The target was an outer membrane protein beta-barrel domain-containing protein from Weeksellaceae.

Target sequence: MKKILFLLPFIGSSLLQAQKFEVSAAYGTPSVYGVGNMFADALVNIGTNSEEISGSNGVLNINALVYNHNMKWRYGLEFNVEFFEKKSQGYSTSSFISVLPRVDYFWSAADKKLRLYSGASAGILFSNGKYTDYTSNTKKNDNTAVFGFNIMPLGLRYGKDFGVFIEPNIGTRGFVNAGVSYIF

Starting minibinder sequence: DAFHQISMRIMTAYMKFKKKRYLKKLEKQLKEASDDKVEMIKEYIKITKDQIKILEKIQEIQAQQ

Structure prediction before any mutation:
């Protein structure tokens, strides 16, 4: 008997208990992981006498969230994609892809158009990259997974069912992340 | 402030992780290298080890804050 078959009914029953469902899409600046990646690539360039630095193109963020009955808590899944500019040589990261369980708490009342919230997420960050194998002079893939997390100290959402939001972040989302959301 | 300190700790930890992975790739290549590439790969290994030592010292300083 597969363990995944037991998880599907559990996940389904949890969703039926939720009051409202939210989807959102946002775009942000480079993340703290992205900046760390750029600095690590800069150190490789110094060691190889290369001047190339992989720049982050920012972070695409997509969320699927549910609210509790009093609309003070929301929780669900955060997805992020961060792409980096290609380098011609050495060791480089091409992309980060992350999937994180997320929880947010709203400080503001549910009937307000402007709501303040804080949140955290933790999960997996997949790092996809390439390195030069000097024995064969070919590029090889280096794909790995690391612990990913995000702390969002204070976010602002404006709207009702349709809303816009802005969030400062430390983690897998861009340091500044802004987007749109819809609550069903 | 806490925002800056937490950010620097995450950045440093990820940099070290990436450098350690690169070091492992170089060490594997050294075992398989032809004679004409051995000295180049040894030099890259030494530089990468020195970079990891610097990152570890930075982490020690961060832990004392």
């Amino acid at each position: 008997m597969k363990k995944i078959l037991f998880l599907l009914p559990f996940i389904g029953s949890s969703l039926l208990q939720a009051q409202k469902f939210e989807v959102s899409a946002a775009y942000g600046t480079p993340s703290v992981y992205g900046v760390g990646n750029m600095f690590a690539d800069a150190l490789v360039n110094i060691g190889t006498n290369s001047e190339e630095i992989s720049g982050s193109n920012g972070v695409l963020n997509i969320n699927a969230l549910v609210y509790n009955h009093n609309m003070k808590w929301r929780y669900g899944l955060e997805f992020n994609v961060e792409f980096f500019e290609k380098k011609s040589q050495g060791y480089s990261t091409s992309s980060f892809i992350s999937v994180l369980p997320r929880v947010d708490y709203f400080w503001s009342a549910a009937d307000k158009k402007l709501r303040l919230y804080s949140g955290a997420s933790a999960g997996i960050l997949f790092s996809n990259g390439k390195y030069t194998d000097y024995t064969s002079n070919t590029k090889k893939n280096d794909n790995t997974a690391v612990f990913g997390f995000n702390i969002m100290p204070l976010g602002l959402r404006y709207g009702k069912d349709f809303g816009v939001f802005i969030e400062p972040n430390i983690g897998t989302r861009g340091f500044v992340n802004a987007g749109v959301s819809y609550i069903f | 402030d806490a925002f800056h300190q937490i950010s620097m700790r995450i950045m440093t930890a990820y940099m070290k992780f990436k450098k350690k992975r690169y070091l492992k790739k170089l060490e594997k290549q050294l075992k398989e290298a032809s004679d004409d590439k051995v000295e180049m790969i040894k030099e890259y290994i030494k530089i990468t080890k020195d970079q990891i030592k610097i990152l570890e010292k930075i982490q020690e300083i961060q832990a004392q804050q």

All structures and binding effects here were model predictions, so experiments might show something different.

## Design 1: I10F, Y14A, E32L

In the starting binder, Ile10 lay against target Val32, Tyr33 and Phe149, while Glu32 grazed target Thr135. Binder Tyr14 contacted target Tyr33, Asn37 and Phe96 and hydrogen-bonded to Ser127. When the binder took on I10F, Y14A and E32L, its predicted engagement was greatly impaired. No reliable bound arrangement emerged, and no single mutation could be blamed. The starting binder remained the template, the best design so far.

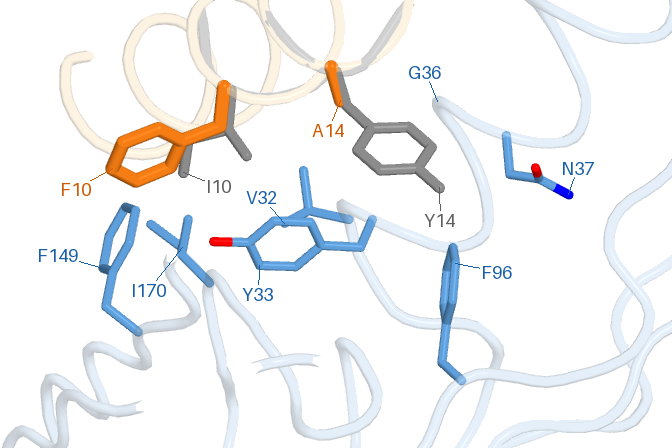
Y14A and I10F overlaid on the template's pose near target Val32, Tyr33, Phe96 and Phe149, with old side chains gray, new ones orange and target residues blue. The close-ups each come from a single predicted structure, whose polar contacts are dashed; the text follows the consensus of the predictions, so the two can differ.

## Design 2: M11I

Met11, on the binder's first helix, touched target Val32, Val35, Gly36 and Phe175. For variant M11I, predicted affinity was higher than the template's. Ile11 kept Val32 and Val35 and reached Phe39, possibly fitting this target helix better, although neighboring contacts also shifted. M11I was carried forward.

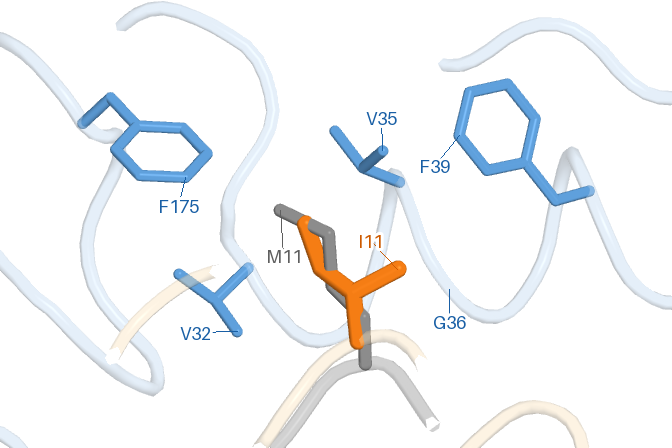
M11I beside target Val32, Val35, Gly36, Phe39 and Phe175.

## Design 3: I11F, R21L, Q29Y

Binder Ile11 met target Val32, Val35 and Phe39, Arg21 formed a salt bridge with target Asp142, and Gln29 hydrogen-bonded to the target backbone at Thr132 and Tyr134. With I11F, R21L and Q29Y, the binder was predicted to bind far more loosely. It could not be placed reliably, leaving the cause unresolved, and the template was kept.

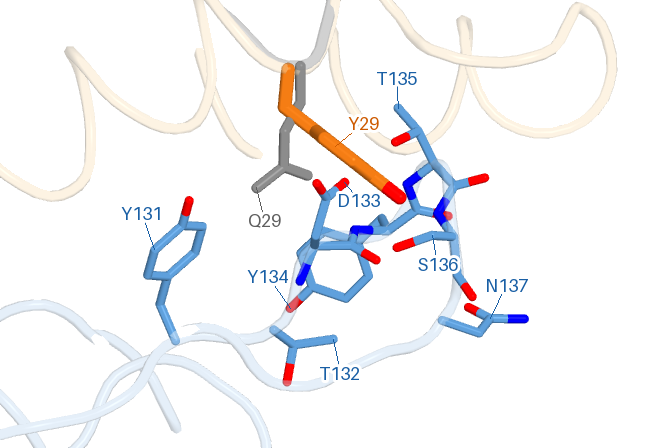
Q29Y overlaid on the template's pose beside target Tyr131 through Asn137.

## Design 4: K25I

Binder Lys25 rested against target Tyr131 and formed a salt bridge with Asp142. K25I was modeled and appeared to enhance binding. Ile25 still touched both residues and added target Tyr91, suggesting that nonpolar contact beside the tyrosines was worth more than the charge pair. This design became the template.

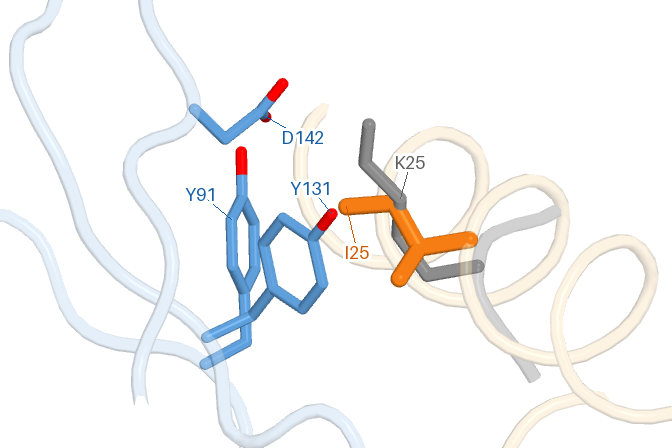
K25I with target Tyr91, Tyr131 and Asp142.

## Design 5: F3Y

Phe3, near the binder's N-terminus, sat against target loop residues Ile170 and Phe175. When the binder took on F3Y, its predicted engagement was preserved. Tyr3 kept both contacts and hydrogen-bonded to the backbone of target Asn169, so the ring probably mattered more than the hydroxyl. The template kept Phe3.

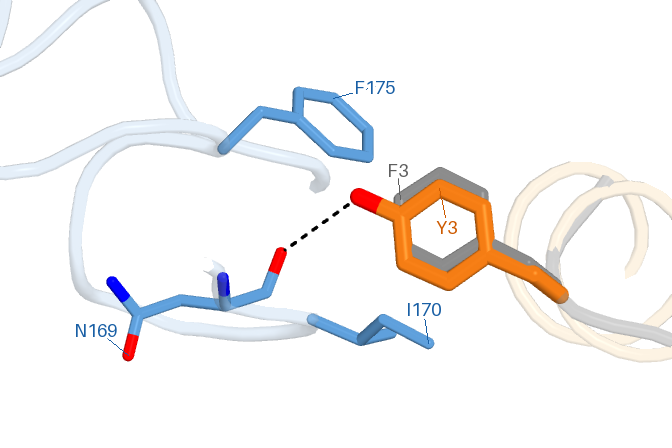
F3Y near target Asn169, Ile170 and Phe175.

## Design 6: Q29M

Binder Gln29 touched target Asp133 and hydrogen-bonded to the backbone on either side of it. Variant Q29M had a predicted affinity similar to the template's. Met29 lay along target Tyr131, Asp133, Tyr134 and Thr135, and this broader contact may have offset the lost hydrogen bonds. It was not adopted.

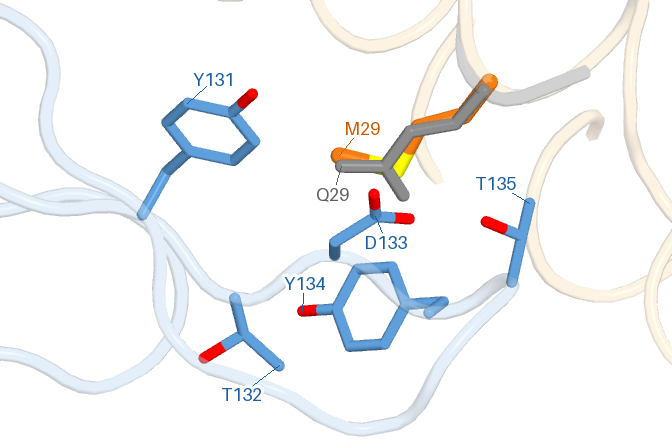
Q29M alongside target Tyr131 through Thr135.

## Design 7: R21H

Binder Arg21 contacted target Tyr91 and Thr144 and paired with the charge of Asp142. With R21H, the binder was expected to bind much like the template. His21 kept these partners, exchanging the salt bridge for a hydrogen bond, which suggested that a full positive charge was unnecessary. The template was unchanged.

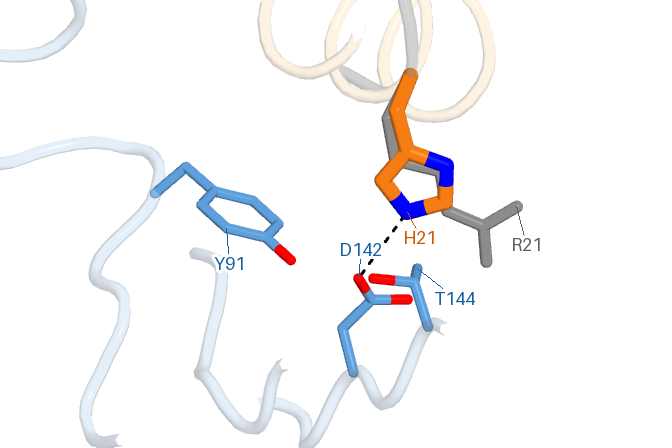
R21H with target Tyr91, Asp142 and Thr144.

## Design 8: Y22F, I25K, I54V

Binder Tyr22 touched target Gly90 and Tyr91, and binder Ile25 touched Tyr91, Tyr131 and Asp142. Ile54, on the binder's second helix, had no persistent target contact. Y22F, I25K and I54V were modeled together and appeared to impair binding severely.

Phe22 retained only Tyr91, Lys25 regained its salt bridge but lost Tyr91, and Val54 stayed off the interface. Undoing K25I plausibly contributed, though its share was not isolated. None was kept.

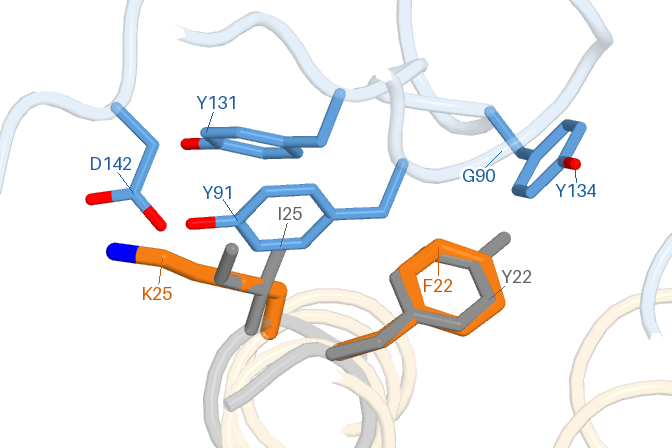
I25K and Y22F near target Gly90, Tyr91, Tyr131 and Asp142.

## Design 9: I11T

In this template, binder Ile11 contacted target Val32, Val35, Gly36 and Phe39. Once the binder took on I11T, its predicted engagement fell sharply. Thr11 kept all but Phe39. Its short side chain probably offered too little nonpolar surface while holding a hydroxyl close to the valines. Ile11 stayed.

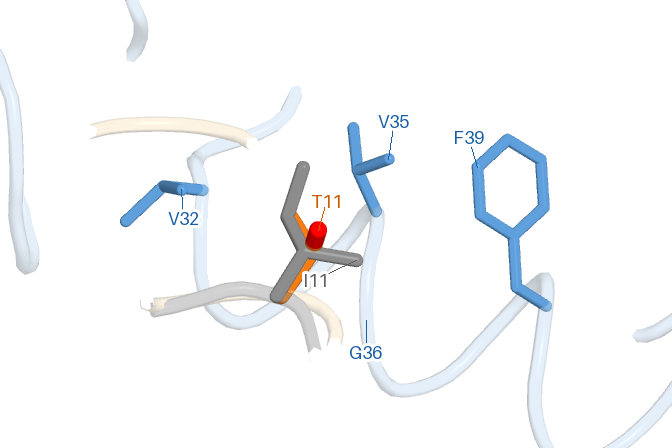
I11T against target Val32, Val35, Gly36 and Phe39.

## Design 10: L55F

Leu55, on the binder's second helix, leaned on target Leu43. For variant L55F, predicted affinity was far lower than the template's. Phe55 still met Leu43, but binder Ile11 lost target Val35 and Phe39, and binder Ile6 lost target Ile170. The bulkier ring may have shifted how the first helix sat, and the mutation was dropped.

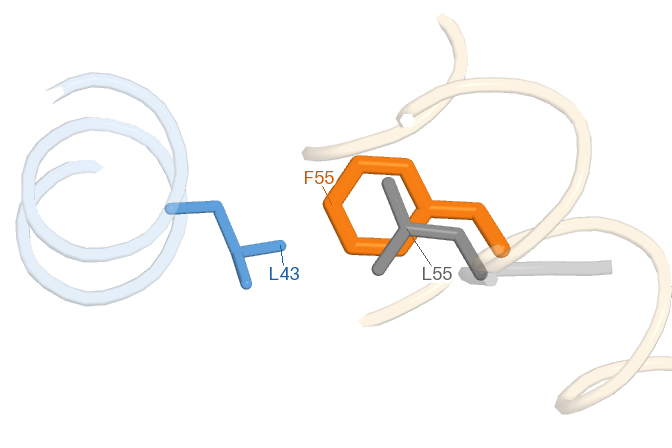
L55F next to target Leu43.

## Design 11: E32Q

Binder Glu32 only brushed target Thr135. With E32Q, the binder was predicted to bind about as tightly as the template. Gln32 remained just as marginal, so the charge at this edge seemed unimportant. The template kept Glu32.

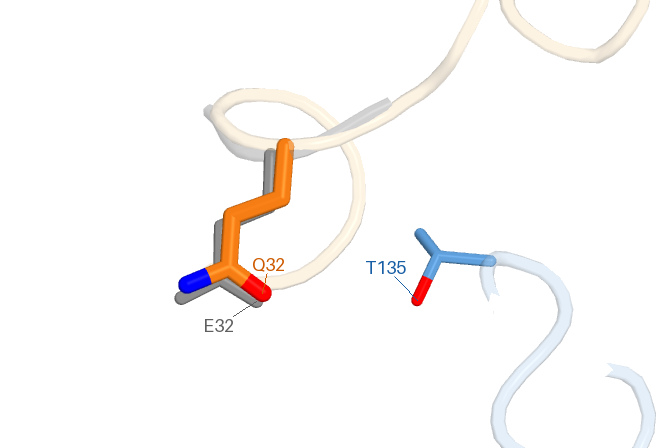
E32Q near target Thr135.

## Design 12: Q51R

Gln51, on the binder's second helix, touched target Leu43 and hydrogen-bonded to its backbone. Q51R was modeled and appeared to weaken binding greatly. Arg51 contacted target Leu43 and Val44, and the backbone hydrogen bond moved to Val44. A long, charged side chain may have been costly on this nonpolar patch. Gln51 was retained.

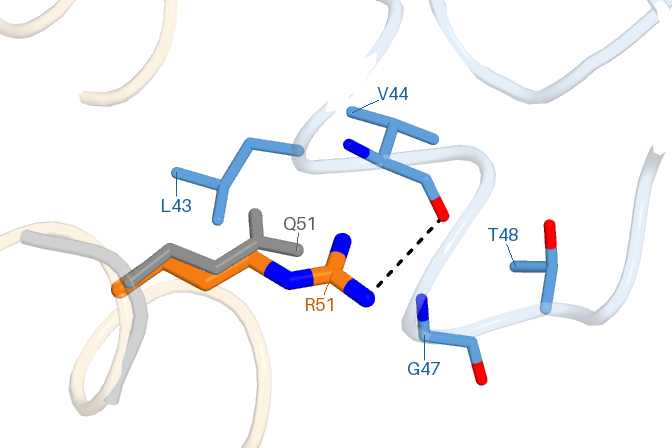
Q51R beside target Leu43, Val44, Gly47 and Thr48.

## Design 13: K19V, R21H, Y22F

Binder Lys19 touched target Ala40 and Leu43 and hydrogen-bonded to the Ala40 backbone. Binder Arg21 formed its salt bridge with target Asp142, and Tyr22 met target Gly90 and Tyr91. When the binder took on K19V, R21H and Y22F, its predicted engagement was enhanced.

Val19 only skimmed the target, His21 hydrogen-bonded to Asp142, and Phe22 lay against target Val44, Thr48 and Tyr91. R21H alone had been neutral, so reduced polarity at positions 19 and 22 was a plausible explanation, but neither mutation was tested alone. All three entered the template.

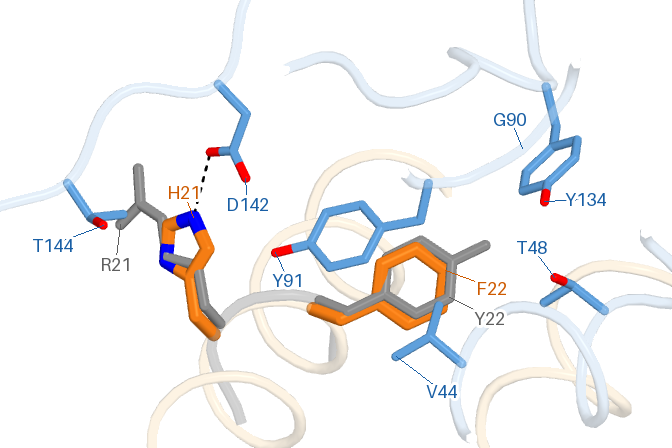
Y22F and R21H with target Val44, Thr48, Tyr91, Asp142 and Thr144.

## Design 14: V19Y

Binder Val19 made only glancing contact with target Ala40, Leu43 and Val44. Variant V19Y had a far lower predicted affinity than the template. Tyr19 engaged these residues more fully and hydrogen-bonded to the Ala40 backbone, but binder Tyr14, Met15 and Lys18 each lost some contact with the same target helix. The large ring probably displaced its neighbors, and Val19 stayed.

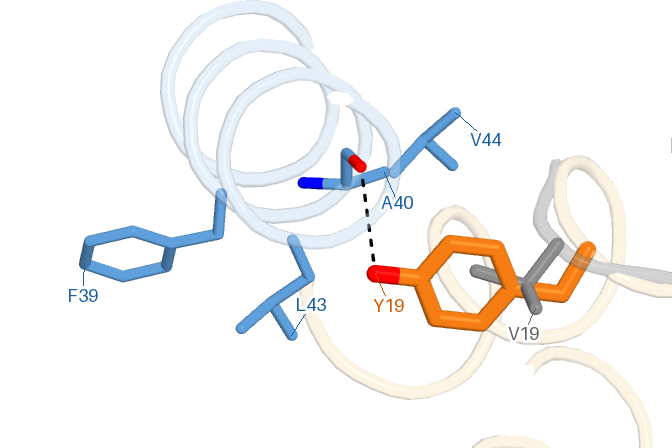
V19Y beside target Phe39, Ala40, Leu43 and Val44.

## Design 15: K18E

Binder Lys18 formed a salt bridge with target Asp41, hydrogen-bonded to Asn37 and Thr93, and touched Ala40 and Tyr91. With K18E, the binder was predicted to bind more loosely. Glu18 kept only Ala40. The loss of the polar network and repulsion from Asp41 likely explained the decline. The template kept Lys18.

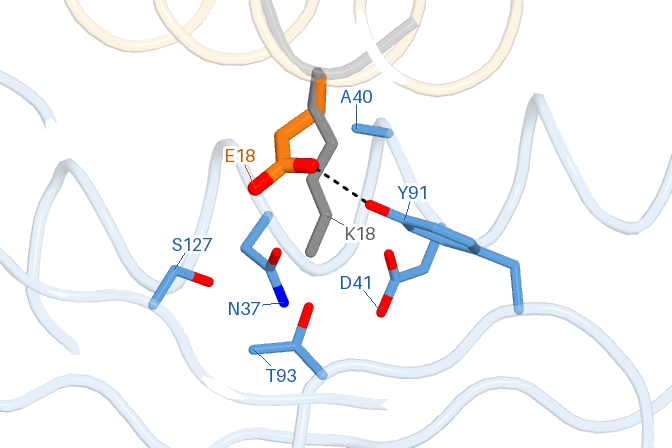
K18E among target Asn37, Ala40, Asp41, Tyr91 and Thr93.

## Design 16: I11Q

Binder Ile11 now rested on target Val32, Val35 and Gly36. I11Q was modeled and appeared to leave binding essentially unaffected. Gln11 held those contacts and hydrogen-bonded to the Val32 backbone. Unlike threonine in an earlier template, glutamine found a partner for its polar group, which may have made it tolerable. Ile11 remained in the template.

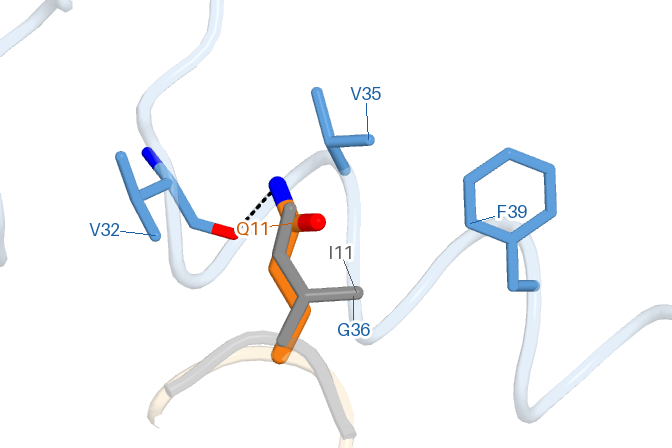
I11Q with target Val32, Val35, Gly36 and Phe39.

## Design 17: Y14A

Binder Tyr14 nestled among target Tyr33, Gly36, Asn37, Phe96 and Val146. When the binder took on Y14A, its predicted engagement was severely impaired. Ala14 scarcely reached Gly36, and binder Ile11 and Met15 also lost contacts. The ring probably anchored this part of the helix, so its removal may also have contributed to the outcome of design 1. Tyr14 was kept.

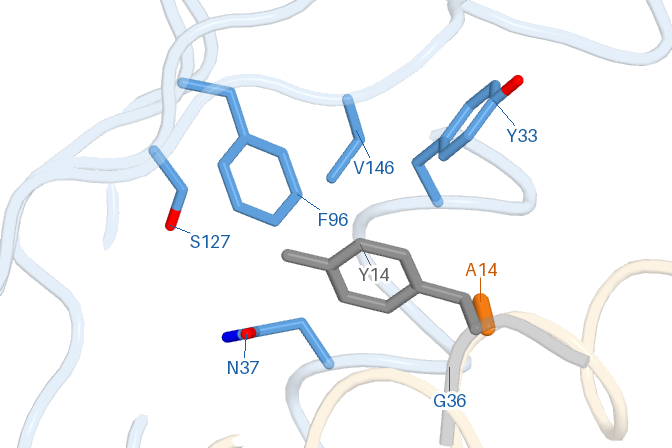
Y14A amid target Tyr33, Gly36, Asn37, Phe96 and Val146.

## Design 18: F3Y, I10V, V19L

Binder Phe3 touched target Ile170 and Phe175, Ile10 met target Val32, Tyr33 and Phe149, and Val19 grazed the target helix. For the variant with F3Y, I10V and V19L, predicted affinity was similar to the template's.

Tyr3 added a hydrogen bond to the backbone of target Asn169, Val10 kept the same partners, and Leu19 gained target Leu43 as binder Leu55 lost it. These conservative mutations may have been individually neutral or may have canceled out. None was adopted.

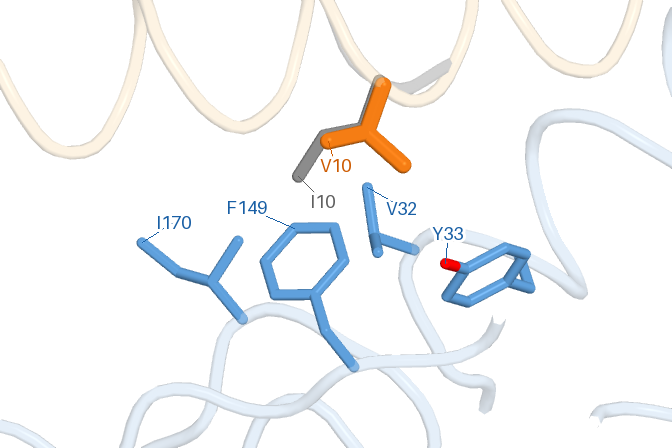
I10V near target Val32, Tyr33, Phe149 and Ile170.

## The final design

Design 13 was the best overall, carrying M11I, K19V, R21H, Y22F and K25I. It was predicted to bind far better than the starting binder, and its interface was modeled with confidence.

Final sequence: DAFHQISMRIITAYMKFKVKHFLKILEKQLKEASDDKVEMIKEYIKITKDQIKILEKIQEIQAQQ

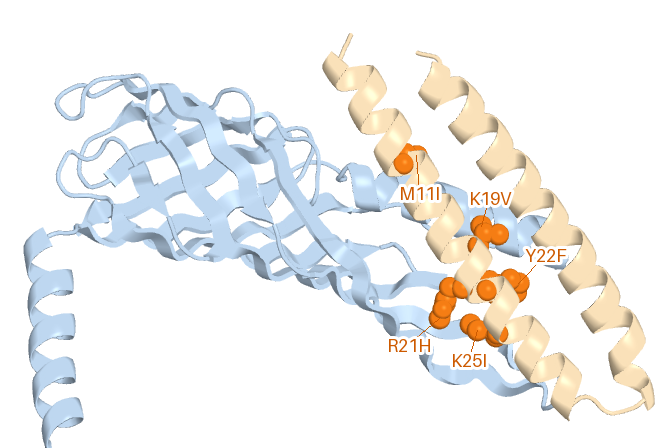
The final complex, with the target pale blue, the binder pale orange and side chains that differ from the start as orange spheres.

## What the predictions favored

On the binder's first helix, the predictions favored a large aromatic residue at position 14, against target Tyr33 and Phe96, and a positive hydrogen-bond donor at 18, facing target Asp41, Asn37 and Thr93. Position 11 suited isoleucine or glutamine, and 25 favored isoleucine over lysine. Binder Phe3, Ile10, Met15 and Phe17 supplied further nonpolar contact, though the last two were never varied. Valine at 19 and phenylalanine at 22 were favored as part of a combination, while 21 accepted arginine or histidine opposite target Asp142. Positions 3, 29 and 32 tolerated the single mutations tried.

On the second helix, the predictions favored keeping Gln51 and Leu55 against target Leu43. Binder Lys37, Met40, Ile41 and Tyr44 gathered around target Tyr134 but went untested.

The mutations to avoid were alanine at 14, threonine at 11, glutamate at 18, arginine at 51 and bulky rings at 19 or 55. An added hydrogen bond did not by itself improve predicted binding, and keeping the first helix closely fitted to the target appeared to matter more.